Client: The target is a peptidase A2 domain-containing protein from a marine sediment metagenome: MKFPYLTLPSITPLGKTIIDKVPILKIEFKEFYLNCMIDTGAHVSMMPAEFGVAIGLNIKRGEPLLITGIDNIAIPSYIHKVEFYVGKILCKIEVAFSEKFKFPYGLLGRRDFFDMFKIHFYQSEGFFELETY

The starting design is a 70-residue minibinder: MEKWPLSFPLPKVNGYSVELSIREDEEGKTYDLVFRITDKDGNEFDEKRKIKRLEDLRDVIEEVLEKLKQ

In silico complex, binder last:
């Protein structure tokens, strides 16, 4: 399955706006859709709490997790086991939802998701591929 | 970092396509919700709501989608 890189604005920790090519996967939760970046630098997948509430989760009933990034700033999150589709493939993963998560897309991290797919990055060609094991 | 508006499509209802955009106000006290609705003929219109608590979001989504079922 082939998917495009998207060119999106993002903000560095120092507040500087940059334009970045990012591997964005659109996922489906119960007919709700969310753009998610494939992020090898993230251990646990993360999503905006707003999306979690929209799909019917009670965010704070998840398992609490404090996530610290490279900048040592910790954000509170709550882990939920969720199911979503990538094309016709059903994925079951744990996702940390946070009200402090500021990106307009989710992050798909190494835990769970990377065990389900071989991921081939062709950034200079503008696409990436997902292949089942 | 500064907040980016979050937007995502909702389930199609009765031939309508709906996209929800969510913005937290500058004071962090409320959420502005804009439902952009596209009918079968491609006409677009907006339904706007404001909520104080994020946990109220699901009820508002259901209200808007239920109106489109009629």
């Amino acid at each position: 399955m082939k998917f495009p890189y998207l060119t999106l604005p993002s903000i560095t920790p120092l507040g500087k706006t940059i334009i970045d090519k990012v591997p964005i996967l659109k996922i489906e939760f119960k007919e709700f859709y969310l753009n998610c970046m494939i992020d090898t630098g993230a251990h646990v997948s993360m999503m905006p709490a707003e999306f979690g509430v929209a799909i019917g989760l009670n965010i704070k009933r998840g398992e609490p997790l404090l996530i610290t990034g490279i900048d040592n700033i910790a954000i509170p999150s709550y882990i939920h086991k969720v199911e979503f589709y990538v094309g016709k493939i059903l994925c079951k993963i744990e996702v940390a939802f946070s009200e402090k998560f500021k990106f307009p897309y989710g992050l798909l991290g190494r835990r769970d998701f990377f065990d389900m797919f071989k991921i081939h990055f062709y950034q200079s060609e503008g696409f990436f591929e997902l292949e089942t094991y | 970092m500064e907040k980016w508006p979050l937007s995502f499509p909702l389930p199609k209802v009765n031939g309508y396509s709906v996209e929800l955009s969510i913005r937290e106000d500058e004071e962090g006290k409320t959420y502005d919700l804009v439902f952009r609705i596209t009918d079968k003929d491609g006409n677009e219109f907006d339904e706007k709501r404001k909520i104080k608590r994020l946990e109220d979001l699901r009820d508002v989504i259901e209200e808007v989608l239920e109106k489109l079922k009629q």

Where do they meet?

Consultant: The binder's first strand and its helix lie against a largely hydrophobic target patch that includes Phe32, Phe51, Val53 and Ala54, bordered by Glu31, Tyr33 and Glu50. The binder's opening loop reaches the target's Pro9 and Pro104. All structures and binding effects here are computed with a model, not measured.

Client: The first trial changes binder leucine 10 to lysine and isoleucine 22 to leucine. What does that do to binding?

Consultant: Predicted binding becomes weaker, so the starting design remains the incumbent, the best so far, on which each trial builds. In its loop, Lys10 keeps the contact with target Phe32 and adds Glu31, while Leu22, on the second strand, still meets target Glu50. However, binder Pro11 loses target Glu31 and Phe32. That may be the cost, but neither change can be blamed alone.

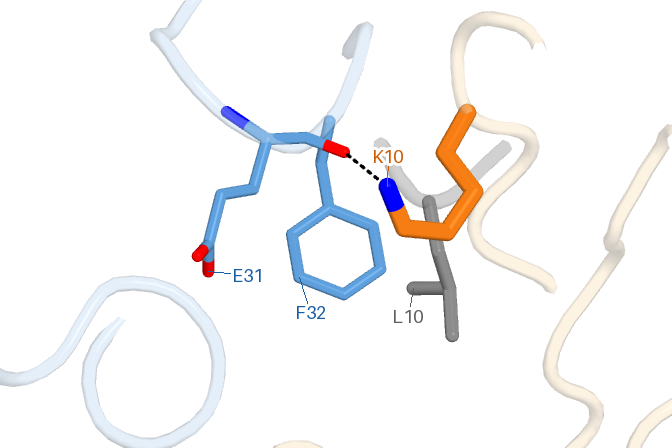
Leucine 10 to lysine beside target Glu31 and Phe32, with the old side chain gray, the new one orange and target residues blue. Each close-up shows one of several predicted models, with close polar atoms joined by dashes; the description keeps to bonds found in a majority of the models.

Client: Does changing proline 11 to aspartate improve or spoil binding?

Consultant: It is predicted to spoil it. This loop proline rests against target Glu31 and Phe32. Aspartate gains hydrogen bonds to the target's Glu31 backbone and Tyr33, but gives up Phe32 and brings a negative charge near target Glu28. Lost packing and repulsion probably outweigh the new bonds.

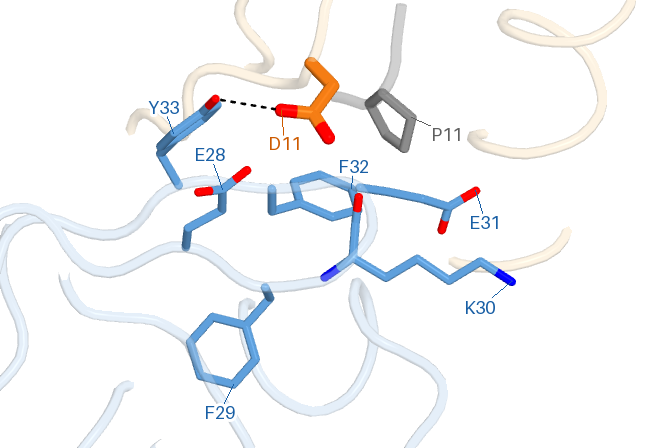
Proline 11 to aspartate, with target residues Glu28 through Tyr33.

Client: How does isoleucine 61 to alanine compare with the incumbent?

Consultant: Its predicted affinity falls far short. Ile61 reaches from the binder's helix to target Phe32 and Ala54. The variant cannot be placed reliably on the target, so its contacts are unknown, but a methyl group is probably too small to fill that hydrophobic space.

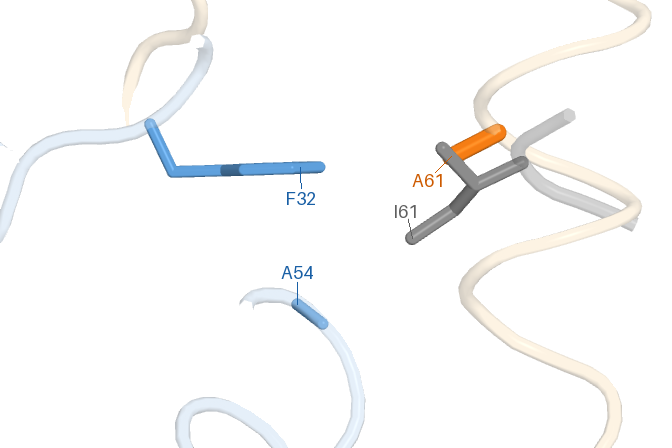
Isoleucine 61 to alanine, with target Phe32 and Ala54.

Client: Does phenylalanine 8 to tyrosine tighten or loosen the complex?

Consultant: It greatly loosens the modelled complex, leaving no dependable binding arrangement. Phe8, on the binder's first strand, nestles among target Phe32, Phe51 and Ala54. An added hydroxyl needs room and a hydrogen-bond partner, and this greasy pocket may offer neither.

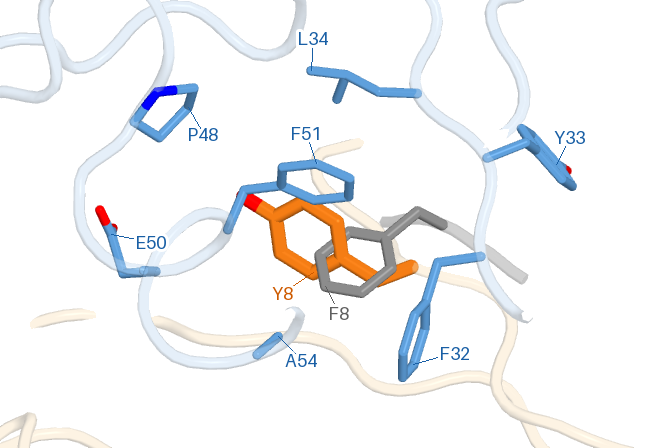
Phenylalanine 8 to tyrosine, with target residues including Phe32, Leu34, Phe51 and Ala54.

Client: What follows from changing methionine 1 to aspartate together with arginine 58 to isoleucine?

Consultant: Predicted binding becomes much weaker, and the binder's placement is uncertain. In the incumbent, terminal Met1 touches target Ile11, and Arg58 on the helix hydrogen-bonds to the backbone of target Ala54. An isoleucine side chain cannot make that bond, which is a plausible cause, though the trial does not separate the changes.

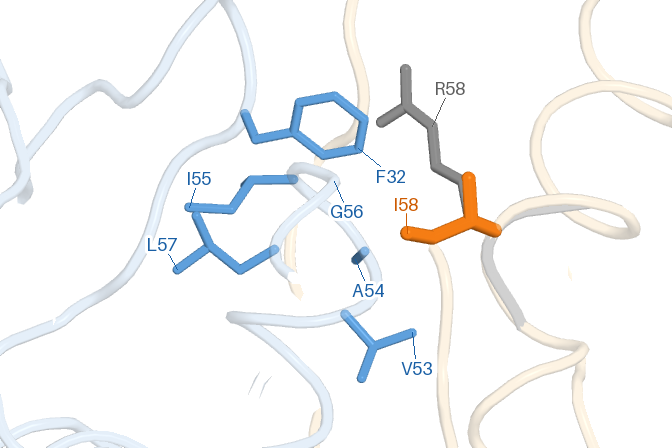
Arginine 58 to isoleucine, laid onto the earlier design's pose, near target Phe32 and Val53 through Leu57.

Client: Is leucine 65 to arginine likely to improve binding or spoil it?

Consultant: It is predicted to improve it, and Arg65 is carried forward in the new incumbent. Neither residue at this helix position makes a lasting contact with the target, and binder Leu57 loses its contact with target Glu50. The contacts do not explain the gain.

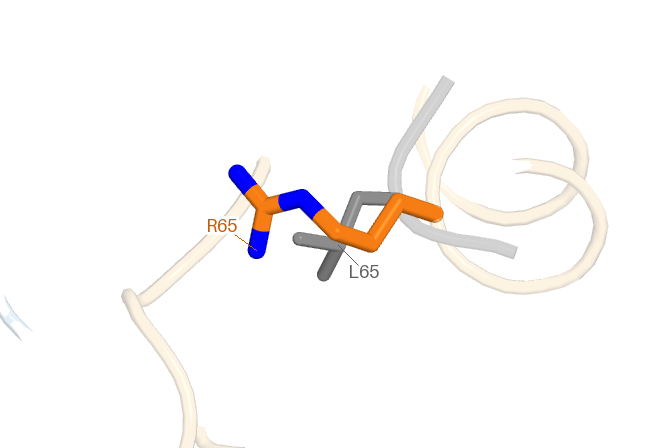
Leucine 65 to arginine, with no target residue close enough to be drawn.

Client: How does phenylalanine 8 to leucine, with tyrosine 31 to methionine, compare with that incumbent?

Consultant: It falls far short in predicted affinity. Leu8 still reaches target Phe51 but no longer Ala54, which binder Leu57 also loses. On the binder's third strand, Tyr31 only grazes target Glu50 and Glu99, and Met31 grazes just Glu50. An underfilled pocket at position 8 is a reasonable guess, but either change could contribute.

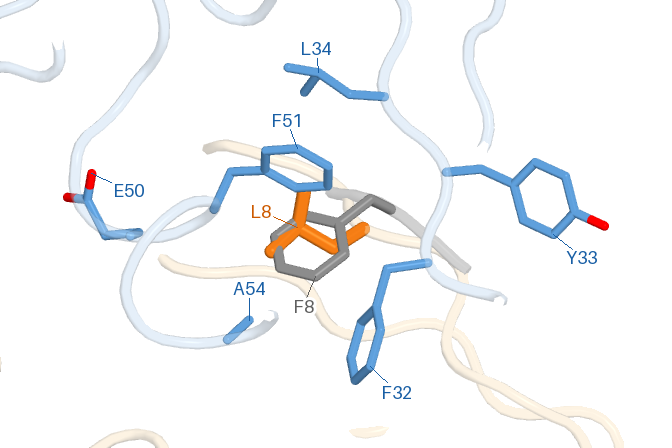
Phenylalanine 8 to leucine, with target residues including Phe32, Phe51 and Ala54.

Client: Do isoleucine 22 to methionine and leucine 54 to methionine together tighten or loosen the complex?

Consultant: They loosen the modelled complex greatly. Met22 still meets target Glu50, and Met54, on the helix, keeps leucine's contacts with target Ala49, Glu50, Val53 and Glu99, so the contacts offer little explanation. Flexible methionines may fit less snugly than the branched side chains they replace.

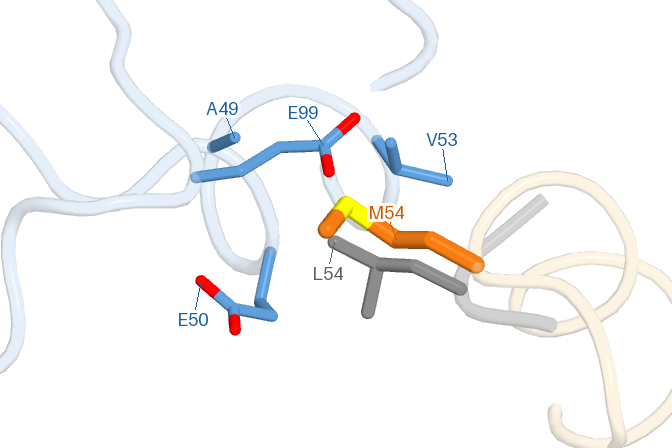
Leucine 54 to methionine, with target Ala49, Glu50, Val53 and Glu99.

Client: What consequence does isoleucine 22 to arginine have on its own?

Consultant: Predicted binding becomes much weaker. Arginine keeps the contact with target Glu50, adds a salt bridge to it and hydrogen-bonds to the backbone of target Glu99, yet binder Leu57 loses target Ala54. Perhaps the long, charged side chain disturbs nearby packing, or shedding its water costs more than the new bonds repay.

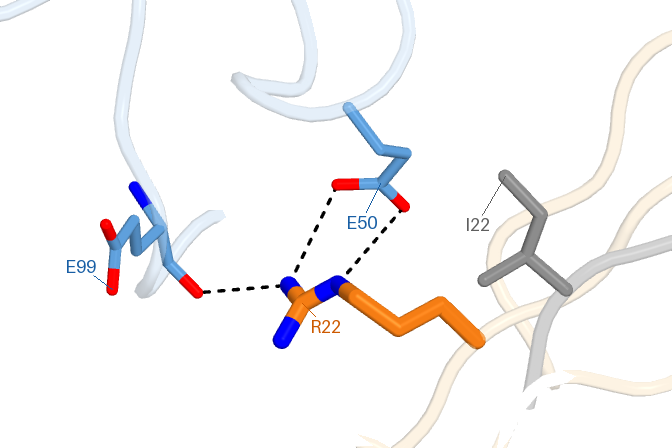
Isoleucine 22 to arginine, with target Glu50 and Glu99.

Client: Does tryptophan 4 to proline tend to improve or spoil binding?

Consultant: It tends to spoil it, according to the prediction. From the binder's opening loop, Trp4 spans target Pro9, Ile11, Thr17 and Pro104, and shares a backbone hydrogen bond with target Lys102. Proline retains only Pro104, probably because it has less reach and constrains the backbone.

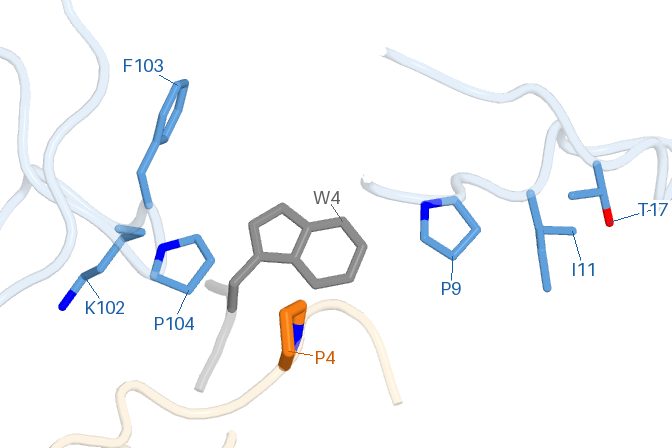
Tryptophan 4 to proline, with target Pro9, Ile11, Thr17 and Lys102 through Pro104.

Client: How does changing the binder's proline 9 to glutamate compare with the incumbent?

Consultant: It outperforms it in predicted affinity, so Glu9 is carried forward with Arg65. This first-strand position keeps its backbone hydrogen bond and packing with target Tyr33, and gains a salt bridge to target Lys26. Neighbouring binder Phe8 also picks up target Leu34. The benefit plausibly comes from adding a charge pair while preserving the existing fit.

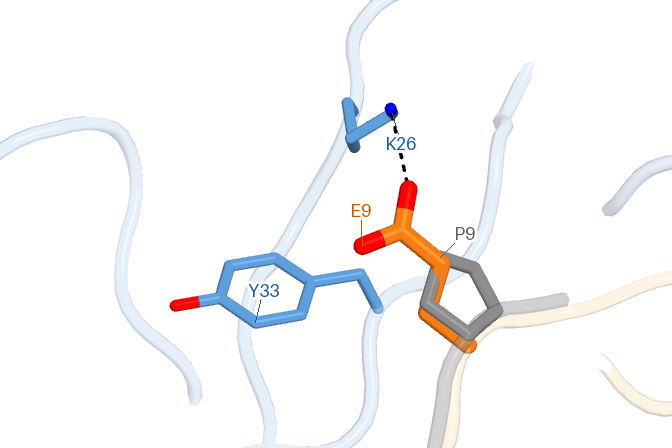
Proline 9 to glutamate, with target Lys26 and Tyr33.

Client: Does proline 11 to histidine, paired with isoleucine 61 to valine, tighten or loosen the complex?

Consultant: The modelled complex becomes far looser. His11 touches target Glu28, Glu31 and Tyr33, with hydrogen bonds to the Glu31 backbone and Tyr33, but loses Phe32. The shorter Val61 meets target Phe32 instead of Ala54, and binder Leu54 loses target Ala49. Either change may disturb the hydrophobic fit.

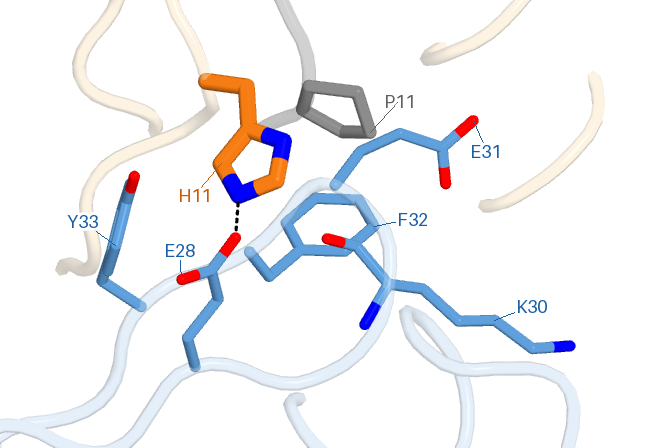
Proline 11 to histidine, with target Glu28 and Lys30 through Tyr33.

Client: What does proline 11 to tryptophan do to binding?

Consultant: Predicted binding becomes much weaker. Despite its size, tryptophan only brushes target Glu31 and loses Phe32, while binder Phe8 loses target Leu34. A new salt bridge from binder Arg65 to target Glu31 does not compensate. Aspartate, histidine and tryptophan all forfeit Phe32, suggesting that proline's compact ring holds this loop against it.

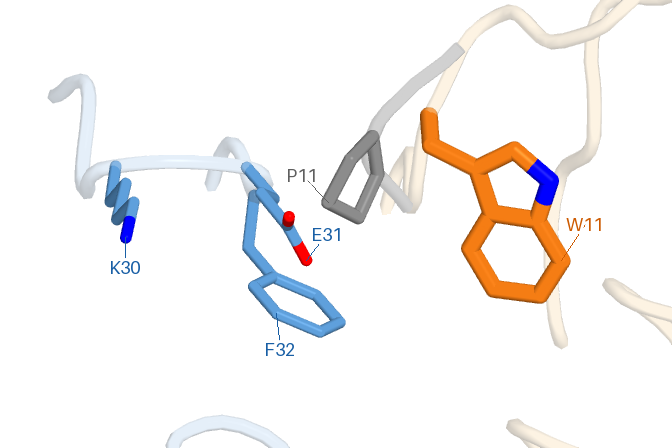
Proline 11 to tryptophan, with target Lys30, Glu31 and Phe32.

Client: Do methionine 1 to asparagine and leucine 6 to valine together improve or spoil binding?

Consultant: They are predicted to improve it, and both join the incumbent. Met1 only skims target Ile11 and Thr17, and Asn1 has no persistent partner. On the first strand, Val6 keeps target Pro48 and Glu50 and trades Pro104 for Lys102. Binder Ser7 takes up target Pro104, and binder Trp4 gains target Phe103. Valine's preference for strands may help seat this segment, but the credit belongs to the pair.

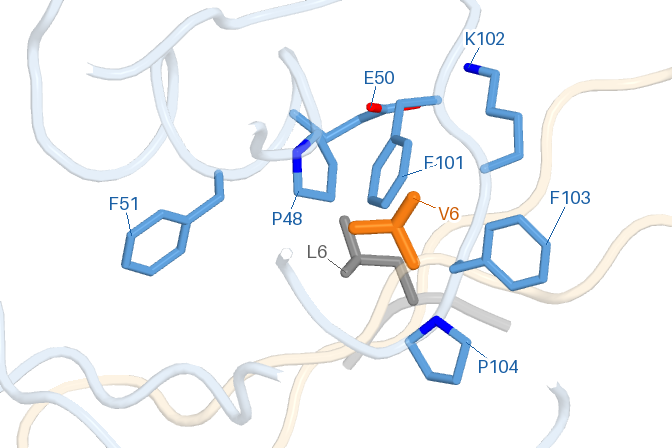
Leucine 6 to valine, with target residues including Pro48, Glu50, Lys102 and Pro104.

Client: How does glutamate 24 to threonine compare with the incumbent?

Consultant: It matches it closely in predicted affinity, so Glu24 stays. On the second strand, threonine replaces packing and a salt bridge with target Lys102 by a hydrogen bond to the same residue, and binder Leu57 regains target Glu50. That charge pair seems dispensable, at least when a polar contact remains.

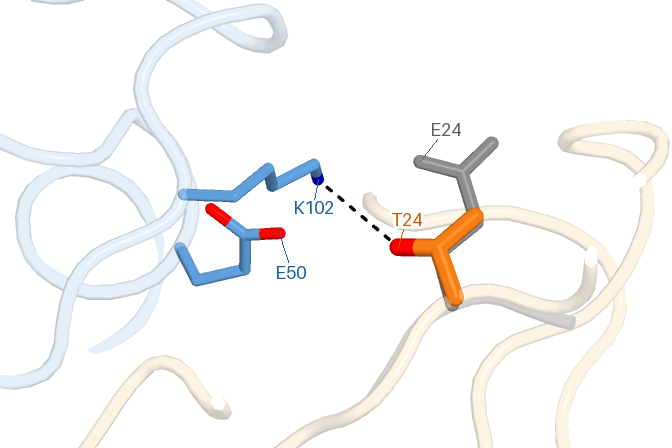
Glutamate 24 to threonine, with target Glu50 and Lys102.

Client: Does tryptophan 4 to leucine tighten or loosen the complex?

Consultant: Neither; modelled binding is about the same, and Trp4 stays. Leucine keeps target Pro9 and Pro104, exchanging Thr17 and Phe103 for Ile11. Taken with the proline trial, this suggests that a hydrophobic side chain able to span the patch is enough.

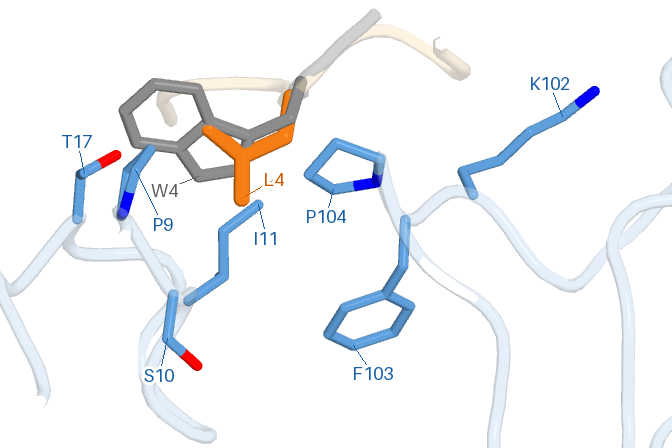
Tryptophan 4 to leucine, with target residues including Pro9, Ile11, Thr17, Phe103 and Pro104.

Client: Which design comes out best overall?

Consultant: The one combining methionine 1 to asparagine, leucine 6 to valine, proline 9 to glutamate and leucine 65 to arginine. It is predicted to bind far better than the start, with a confidently modelled interface.

Its sequence is: NEKWPVSFELPKVNGYSVELSIREDEEGKTYDLVFRITDKDGNEFDEKRKIKRLEDLRDVIEEVREKLKQ

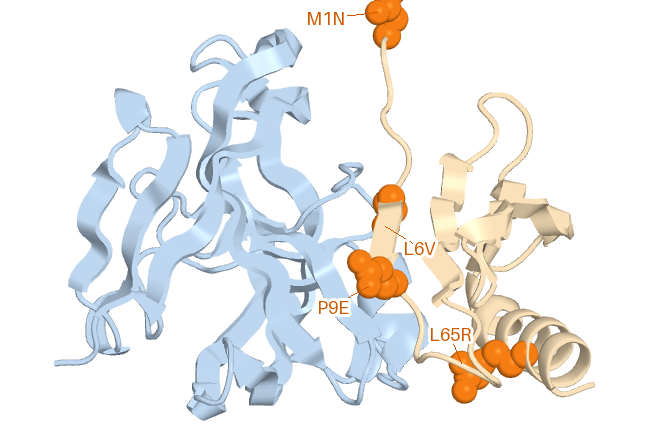
The whole final complex, with the target pale blue, the binder pale orange and side chains that differ from the start as orange spheres.

Client: What does this target want from a binder?

Consultant: The predictions favor a closely fitted hydrophobic centre. That means phenylalanine at binder position 8, among target Phe32, Leu34, Phe51 and Ala54, and isoleucine at 61 against target Ala54. Binder Ile22, Leu54 and Leu57 cover the target helix around Glu50 and Val53, and binder Arg58 bonds to its backbone, though no trial isolates positions 54, 57 or 58.

Around that centre, they favor proline at binder position 11 against target Phe32, and glutamate at 9, pairing with target Lys26 while keeping the backbone bond to Tyr33. Binder position 4 takes a sizeable hydrophobic residue, tryptophan or leucine, and 24 accepts glutamate or threonine. Binder Val6 with Asn1 is favored as a pair, and Arg65 for reasons the contacts leave open.

They disfavor a hydroxyl on binder Phe8, alanine at 61, proline at 4, arginine at 22 and the tested replacements of Pro11. Above all, they argue against trading hydrophobic fit for extra hydrogen bonds or salt bridges.